A methionine sits among glutamates and aspartates on a helix of avian acyl carrier protein, a greasy spot in an acidic neighbourhood. That surface is our target, and the binder is a 121-residue nanobody.

Target sequence: GTARITARITARYSPDHSPVPPGPARITAQYSPVQPGSQPSTLPPLTLADIKERVLYVLKLYDKIDPEKLTAESHFMKDLGLDSLDQVEIIMAMEDEFGFEIPDGDAEKLMCPQEIVDYIADKKDIYE

Starting nanobody: DVQLQESGGGSVQAGGSLTLSCTASGLTSTNIIEGWYRQAPGKERELIATILSGGTTLYKDSVQGRFIITRDNTGDNTKSTVTLQMNRLKPEDTAVYYCNTYIRGSGVSTWGQGTRVTVSS

The two are predicted to dock like this:
Amino acid sequence: GTARITARITARYSPDHSPVPPGPARITAQYSPVQPGSQPSTLPPLTLADIKERVLYVLKLYDKIDPEKLTAESHFMKDLGLDSLDQVEIIMAMEDEFGFEIPDGDAEKLMCPQEIVDYIADKKDIYE
Amino acid sequence: DVQLQESGGGSVQAGGSLTLSCTASGLTSTNIIEGWYRQAPGKERELIATILSGGTTLYKDSVQGRFIITRDNTGDNTKSTVTLQMNRLKPEDTAVYYCNTYIRGSGVSTWGQGTRVTVSS
Repeated sequence: GTARITARITARYSPDHSPVPPGPARITAQYSPVQPGSQPSTLPPLTLADIKERVLYVLKLYDKIDPEKLTAESHFMKDLGLDSLDQVEIIMAMEDEFGFEIPDGDAEKLMCPQEIVDYIADKKDIYE
Repeated sequence: DVQLQESGGGSVQAGGSLTLSCTASGLTSTNIIEGWYRQAPGKERELIATILSGGTTLYKDSVQGRFIITRDNTGDNTKSTVTLQMNRLKPEDTAVYYCNTYIRGSGVSTWGQGTRVTVSS
């Protein structure tokens, strides 16, 4: 199951999992908008491209997704063969990655990576 | 810290029923997702039933119609009890069952110690 994806994702499902080198954090550490102003330079703002890269990266680490079939438009159930429980786990992973809650009523409508990207961009007021 | 106490496992003949129980304590929020996972010998742990923060229940196809998840968090907002009623059990349901409590917003996920269920033919 999800215990074999990454320390960030599997730590939500496995109490013994220690931190691993941060795949998503390697990408997002260059562009994290939430870091405090104590740094020597201003981090670049989060962009739509950044969100998309992070969403697809998290999904590539999900053990039930064949990375060769994964596109931004791949439907979780119809194209990737996932079920509704897989979708719940994916949403939980996205909440952890982006650091905010996706309420159940909104989450149930997110059926492909692009829909997740658009939702996150809308909630963070990101147009570019 | 959130702590989970599981109970209700054991051995049963095929066609029988068992009820698993999991009480979470030390909850800092009522905005939680709870679920039951199972791990059969030599297999990966899998989510089989969940109850979302709003009360919606979802099931894996292999247990749909046989298993029922319910949650009771009346009276004490620091506690939640979730049960899994398992009916018409099959030998392929043999596994260690784990409850999980996920606190939304904080991302804290807590696992039970595991409860063995053995279904004999």

Every structure and binding verdict here comes from computation, not from experiment. Each design mutates the reference, the best design so far, which at first is the starting nanobody. Numbering runs sequentially along each chain, not by an antibody scheme, and residues belong to the binder unless marked as the target's.

## Design 1

Problem: L58 rests on target S84, Y59 grazes target S84 and L85, and R104 forms salt bridges with target E95 and D104. Is the L58Y, Y59L, R104H variant predicted to be the better binder?

Solution: No, it is predicted to be worse, and has no reliable pose. Histidine is shorter than arginine and mostly neutral, so lost salt bridges are a plausible cause.

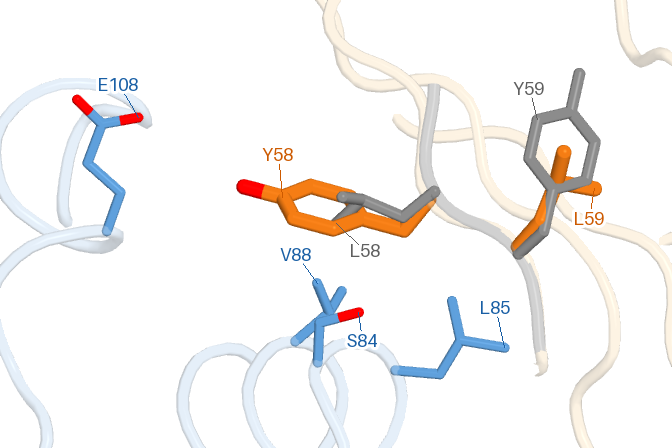
L58Y and Y59L overlaid near target S84, L85 and V88, with old side chains gray, new ones orange and target residues blue. Throughout, dashed lines are the polar contacts of just the one model drawn; the text counts only contacts that most of the models share.

## Design 2

Problem: L52 lies against target V88 and D104, S53 hydrogen-bonds to that aspartate, and Y102 touches target M92 while bonding to target E95. Do L52H, S53K and Y102E make a stronger binder?

Solution: No, predicted binding is far weaker, with no trustworthy placement. One suspect is the glutamate, which brings negative charge to an acidic helix.

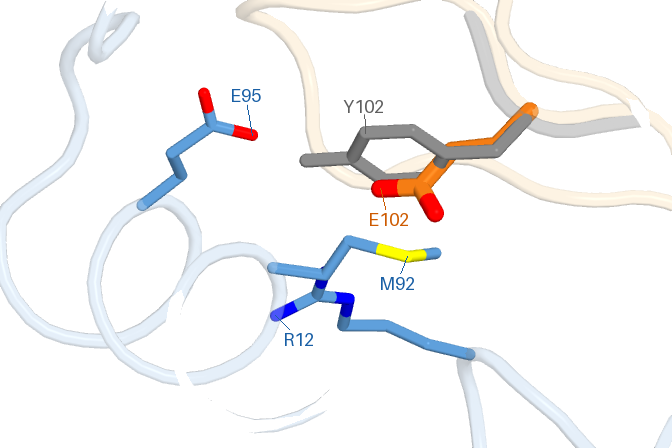
Y102E overlaid near target R12, M92 and E95.

## Design 3

Problem: N31 hydrogen-bonds to target E101, while L52 and Y102 cover target V88 and M92. Do N31A, L52N and Y102M raise, lower or preserve binding?

Solution: They lower predicted binding sharply and leave the pose uncertain. Alanine and methionine probably forfeit the old hydrogen bonds, and polar asparagine is a poor partner for a valine.

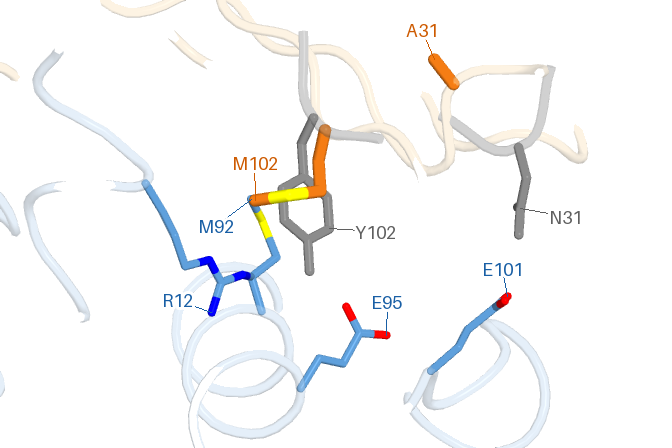
Y102M and N31A overlaid near target M92, E95 and E101.

## Design 4

Problem: N31 bonds to target E101, the G54 backbone bonds to target D104, and R104 bridges target E95 and D104. Are N31R, G54K and R104H tolerated without loss of affinity?

Solution: No, much of the predicted affinity is lost, and no convincing pose emerges. Adding positive side chains is apparently not enough, even on an acidic target: placement is likely to matter.

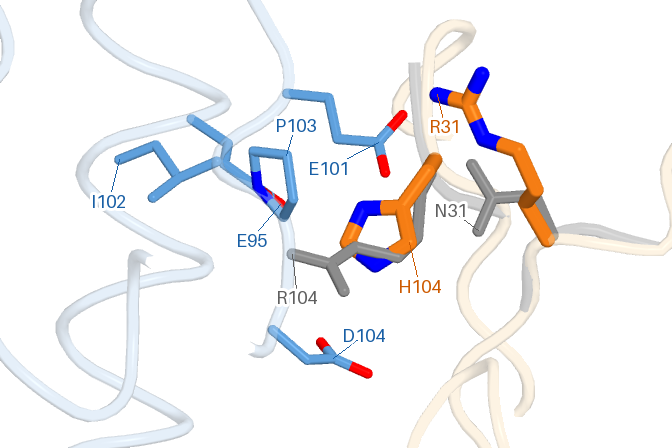
R104H and N31R overlaid near target E95, E101 and D104.

## Design 5

Problem: L52 contacts target V88, L58 contacts target S84, and R104 pairs with target E95 and D104. What is the effect of L52H, L58K and R104F?

Solution: Very unfavourable: modelled binding suffers badly, and the complex cannot be placed with confidence. Phenylalanine has bulk but cannot form salt bridges, which may account for part of the drop.

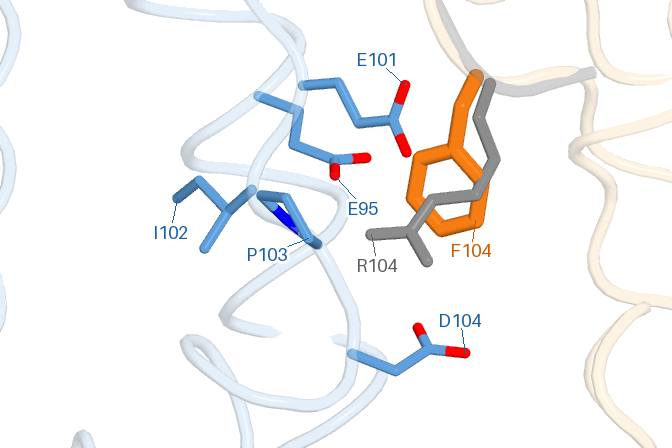
R104F overlaid near target E95, E101, I102 and D104.

## Design 6

Problem: L58 touches target S84, Y102 bonds to target E95, and R104 supplements its salt bridges with a bond to the backbone of target I102. Are L58S, Y102F and R104K an improvement?

Solution: No, they are a predicted regression, without a dependable pose. Even conservative swaps may cost hydrogen bonds: phenylalanine lacks tyrosine's hydroxyl, and lysine keeps arginine's charge without its broad, branched head.

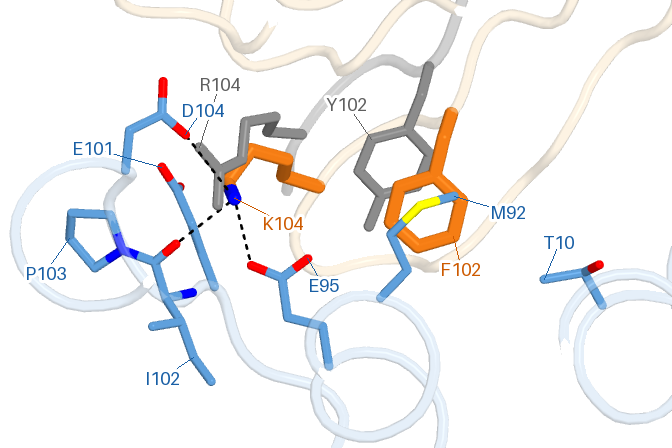
R104K and Y102F near target M92, E95, I102 and D104.

## Design 7

Problem: Y102 meets target M92 and E95, while T28 and V108 have no lasting contact. Is the T28S, Y102R, V108L variant predicted to be the better binder?

Solution: Yes, it is predicted to be better and becomes the reference. R102 still lies on target M92 and forms a salt bridge with target D96, while a shift in pose brings I33 onto the methionine too. Arginine plausibly suits this spot, with a greasy stem and a charged tip. S28 and L108 make no steady contact, though their contribution is not isolated.

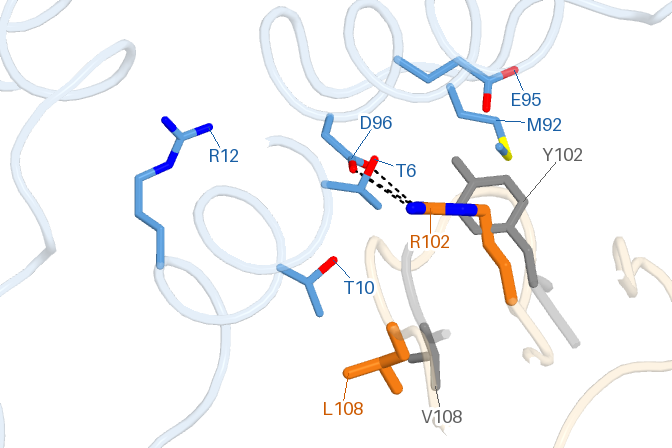
Y102R and V108L with target M92, E95 and D96.

## Design 8

Problem: N31 bonds to target E101, S53 now only brushes target D104, and G107 skims target T10 and D96. Do N31S, S53T and G107R make a stronger binder than the reference?

Solution: Yes, predicted binding is far stronger, and all three carry forward into the new reference. S31 keeps the bond to target E101, and T53 makes a backbone hydrogen bond to target D104. R107 leans on target D96 and bonds to the backbone of target D96 and E97. The pose adjusts, settling K60 on target L85 and R104 on target E95. Exposed carbonyls at a helix end generally welcome arginine, so R107 may contribute much of this shared gain.

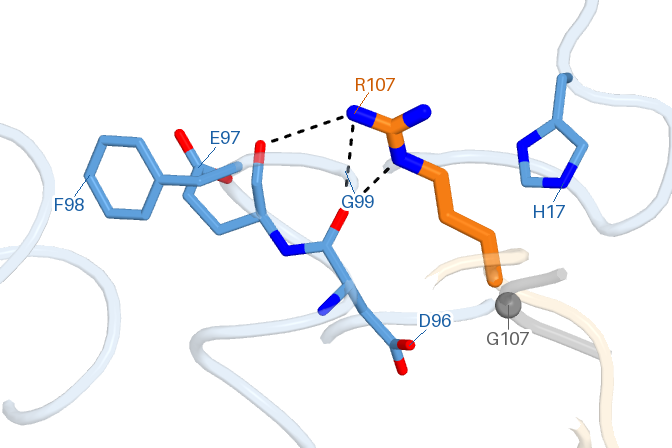
G107R near target D96, E97, F98 and G99.

## Design 9

Problem: I33 sits on target M92, L52 sits on target V88 and D104, and Y59 grazes target L85. Do I33K, L52P and Y59I raise, lower or preserve binding?

Solution: They lower predicted binding greatly. K33 gains a salt bridge with target D104, but T53 and G54 lose their backbone bonds to it. P52 leaves target V88, and R107 loses its bond to target D96. Proline may distort the CDR2 loop.

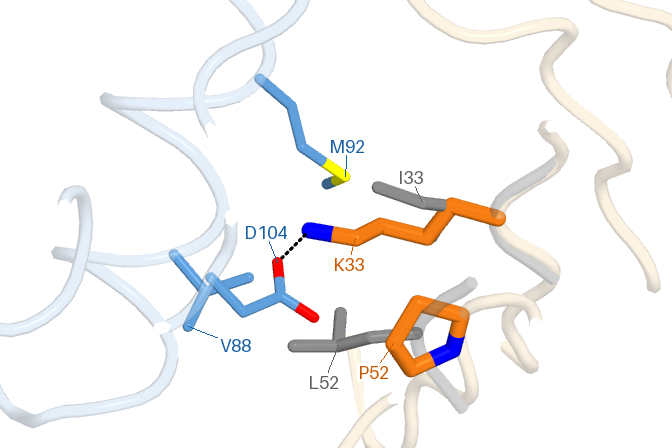
I33K and L52P overlaid near target V88, M92 and D104.

## Design 10

Problem: G105 skims target E95 and G99 through E101, R107 holds the backbone of target D96 and E97, and L108 has no stable partner. Are G105E, R107Y and L108T tolerated?

Solution: No, predicted affinity falls steeply, and the pose is unresolved. Tyrosine probably cannot reproduce arginine's hold on the helix end.

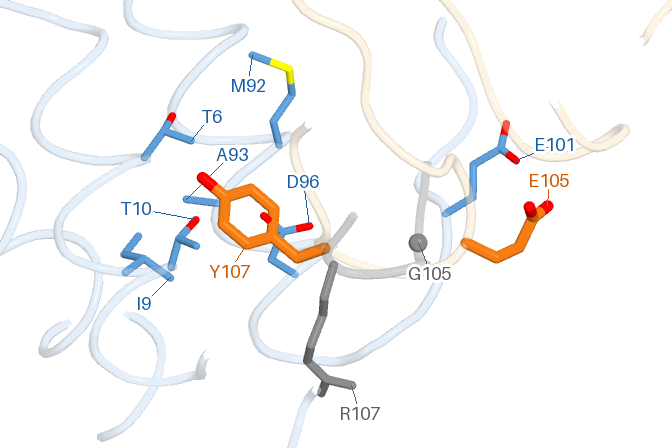
R107Y and G105E overlaid near target M92, D96 and E101.

## Design 11

Problem: T53 makes a backbone bond to target D104, L58 now only brushes target S84, L85 and V88, and S106 has no regular contact. How do T53K, L58A and S106T affect binding?

Solution: Very unfavourably, by prediction. In a shifted pose, A58 meets target L85, but K53 hardly reaches target D104, L52 leaves target V88, and K60 loses its salt bridge with target D83. D61 approaches that aspartate instead, probably adding repulsion.

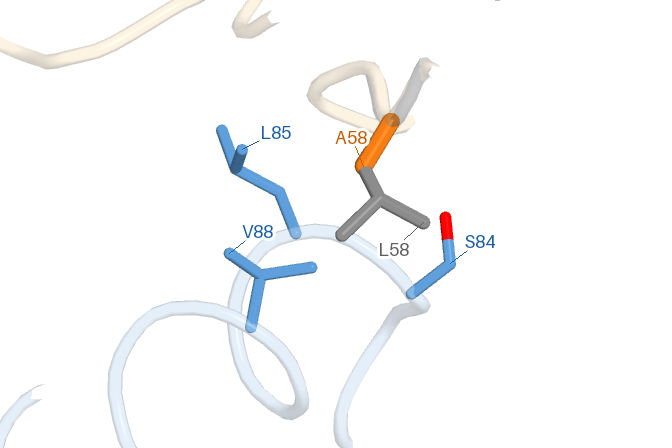
L58A overlaid near target S84, L85 and V88.

## Design 12

Problem: T50 and Y59 touch target L85 only lightly, and L108 makes no steady contact. Do T50S, Y59P and L108F represent an improvement?

Solution: No, they are a large predicted regression. The contacts scarcely change and do not explain it.

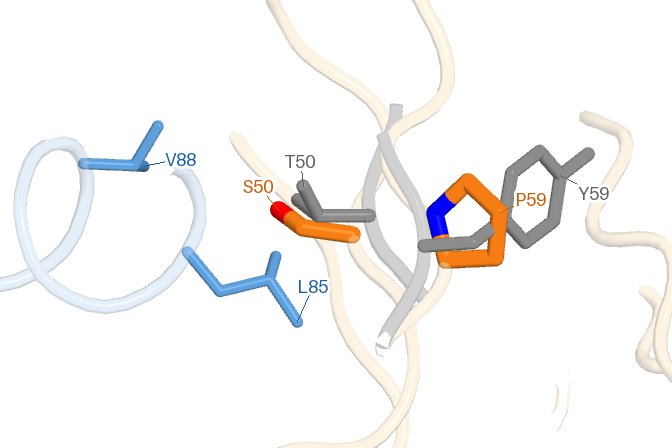
T50S and Y59P near target L85 and V88.

## Design 13

Problem: T56 has no lasting contact, L58 grazes the patch around target L85, and R107 bonds to target D96 and E97. Is the T56S, L58A, R107G variant predicted to be the better binder?

Solution: No, it is predicted to be worse. A58 rests on target L85 and G107 manages a backbone bond to target D96, but the arginine's packing and its bond to target E97 are gone. That supports a role for the R107 side chain without proving it.

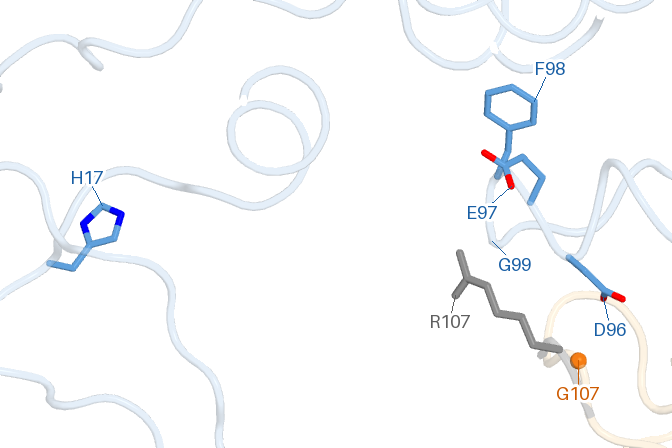
R107G near target D96, E97, F98 and G99.

## Design 14

Problem: L58 lightly touches target S84, L85 and V88, G105 skims the loop around target F100, and R107 grips target D96 and E97. Do L58F, G105V and R107N make a stronger binder?

Solution: No, modelled binding is far weaker. F58 settles against target S84 and V88, and V105 against the target loop, yet N107 barely reaches target D96 and R104 stops packing against target E95. The added greasy contact apparently cannot repay those losses.

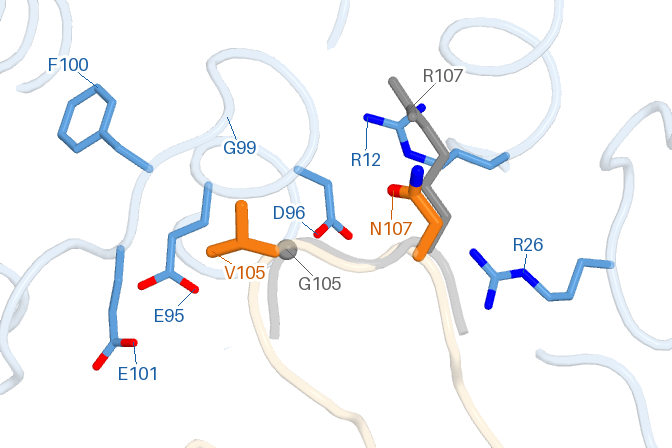
R107N and G105V overlaid near target D96, G99, F100 and E101.

## Design 15

Problem: I33 lies on target M92, G105 hovers by target E95 and G99 through E101, and L108 lacks a steady partner. Do I33L, G105D and L108R raise, lower or preserve binding?

Solution: They roughly preserve predicted binding, and the reference stays. L33 still covers target M92, D105 makes a backbone bond to target E101, and R108 finds no lasting contact. R102 gains a salt bridge with target E95 while R107 lets go of target D96, so gains and losses may cancel.

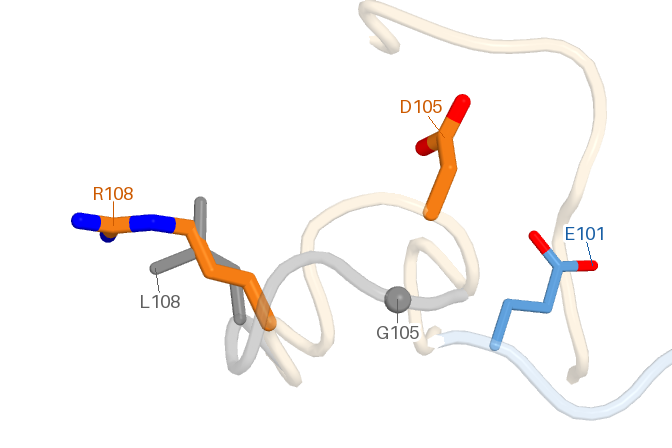
G105D and L108R overlaid, with target E101.

## Design 16

Problem: I33 contacts target M92, Y59 brushes target L85, and G105 just reaches the loop around target F100. Are I33V, Y59L and G105H tolerated without loss of affinity?

Solution: No, the computed loss is large. V33 keeps target M92, and H105 presses on target E95, F100 and E101. Meanwhile R102 trades target D96 for target E89, and R107 loses its bond to target E97. The bulky ring may push the CDR3 loop out of position.

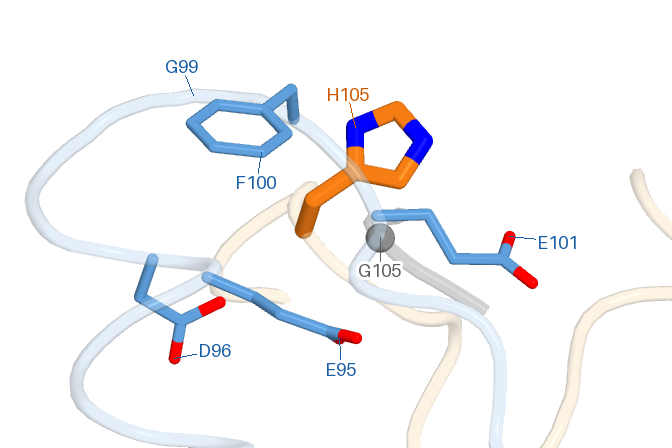
G105H near target E95, F100 and E101.

## Design 17

Problem: L58 and Y59 both graze target L85, while S106 has no consistent contact. What is the effect of L58S, Y59L and S106L?

Solution: Unfavourable: predicted binding suffers. S58 moves onto target L85, K60 loses both that leucine and its salt bridge with target D83, and D61 nears the aspartate. As in design 11, attraction seems to give way to repulsion.

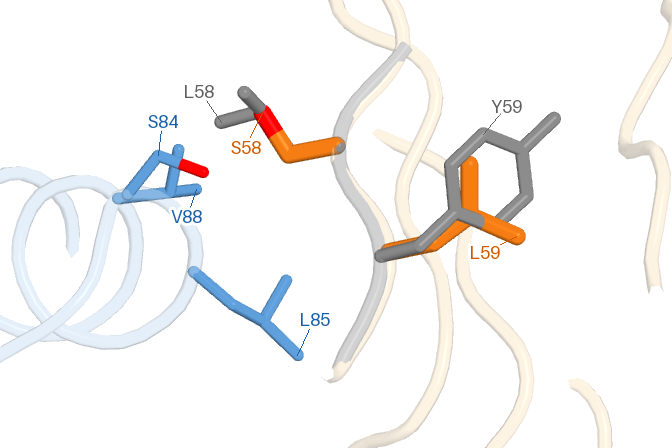
L58S and Y59L overlaid near target S84, L85 and V88.

## Design 18

Problem: I33 and R102 share target M92, R102 also pairs with target D96, and G105 skims target E101. Are I33T, R102G and G105D an improvement?

Solution: No, they are a severe predicted regression, with no credible pose. Since G105D is tolerated in design 15, the likelier cause is stripping the cover from target M92 along with the salt bridge.

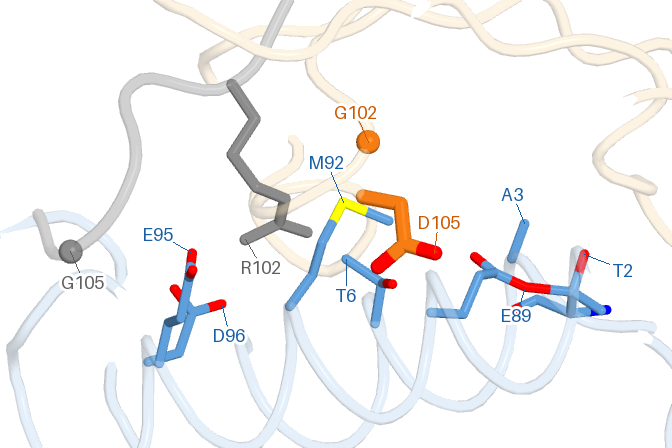
R102G and G105D overlaid near target M92, E95 and D96.

## What this target wants

The best design overall is design 8, which carries T28S, N31S, S53T, Y102R, G107R and V108L. It has a confidently modelled interface and is predicted to bind far better than the start.

Final nanobody: DVQLQESGGGSVQAGGSLTLSCTASGLSSTSIIEGWYRQAPGKERELIATILTGGTTLYKDSVQGRFIITRDNTGDNTKSTVTLQMNRLKPEDTAVYYCNTRIRGSRLSTWGQGTRVTVSS

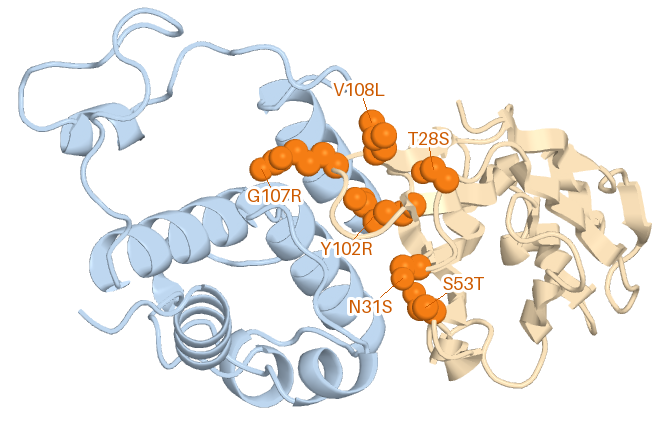
The whole final complex, with the target pale blue, the binder pale orange and side chains that differ from the start as orange spheres.

The predictions favour well-placed arginines in CDR3. R102 lies across target M92 and pairs with target D96. R104 bridges target E95 and D104 and bonds to the backbone of target I102, while R107 holds the helix end at target D96 and E97.

They also favour aliphatic side chains on the greasy patches: isoleucine or perhaps leucine at 33 for target M92, L52 for target V88, and L47 for target L85. Small residues supply hydrogen bonds, from S31 to target E101 and from the T53 and G54 backbone to target D104. The framework adds salt bridges, K60 with target D83 and E44 with target R4.

Because mutations come in groups, the warnings are inferences. The predictions discourage replacing L52 or R104, removing R107, putting glutamate or glycine at 102, and crowding 105 with valine or histidine. Every design that alters L58 or Y59 also fares worse, however light their contacts look. Above all, the predictions favour positive charge that reaches a specific partner while leaving the neighbouring packing and backbone bonds intact.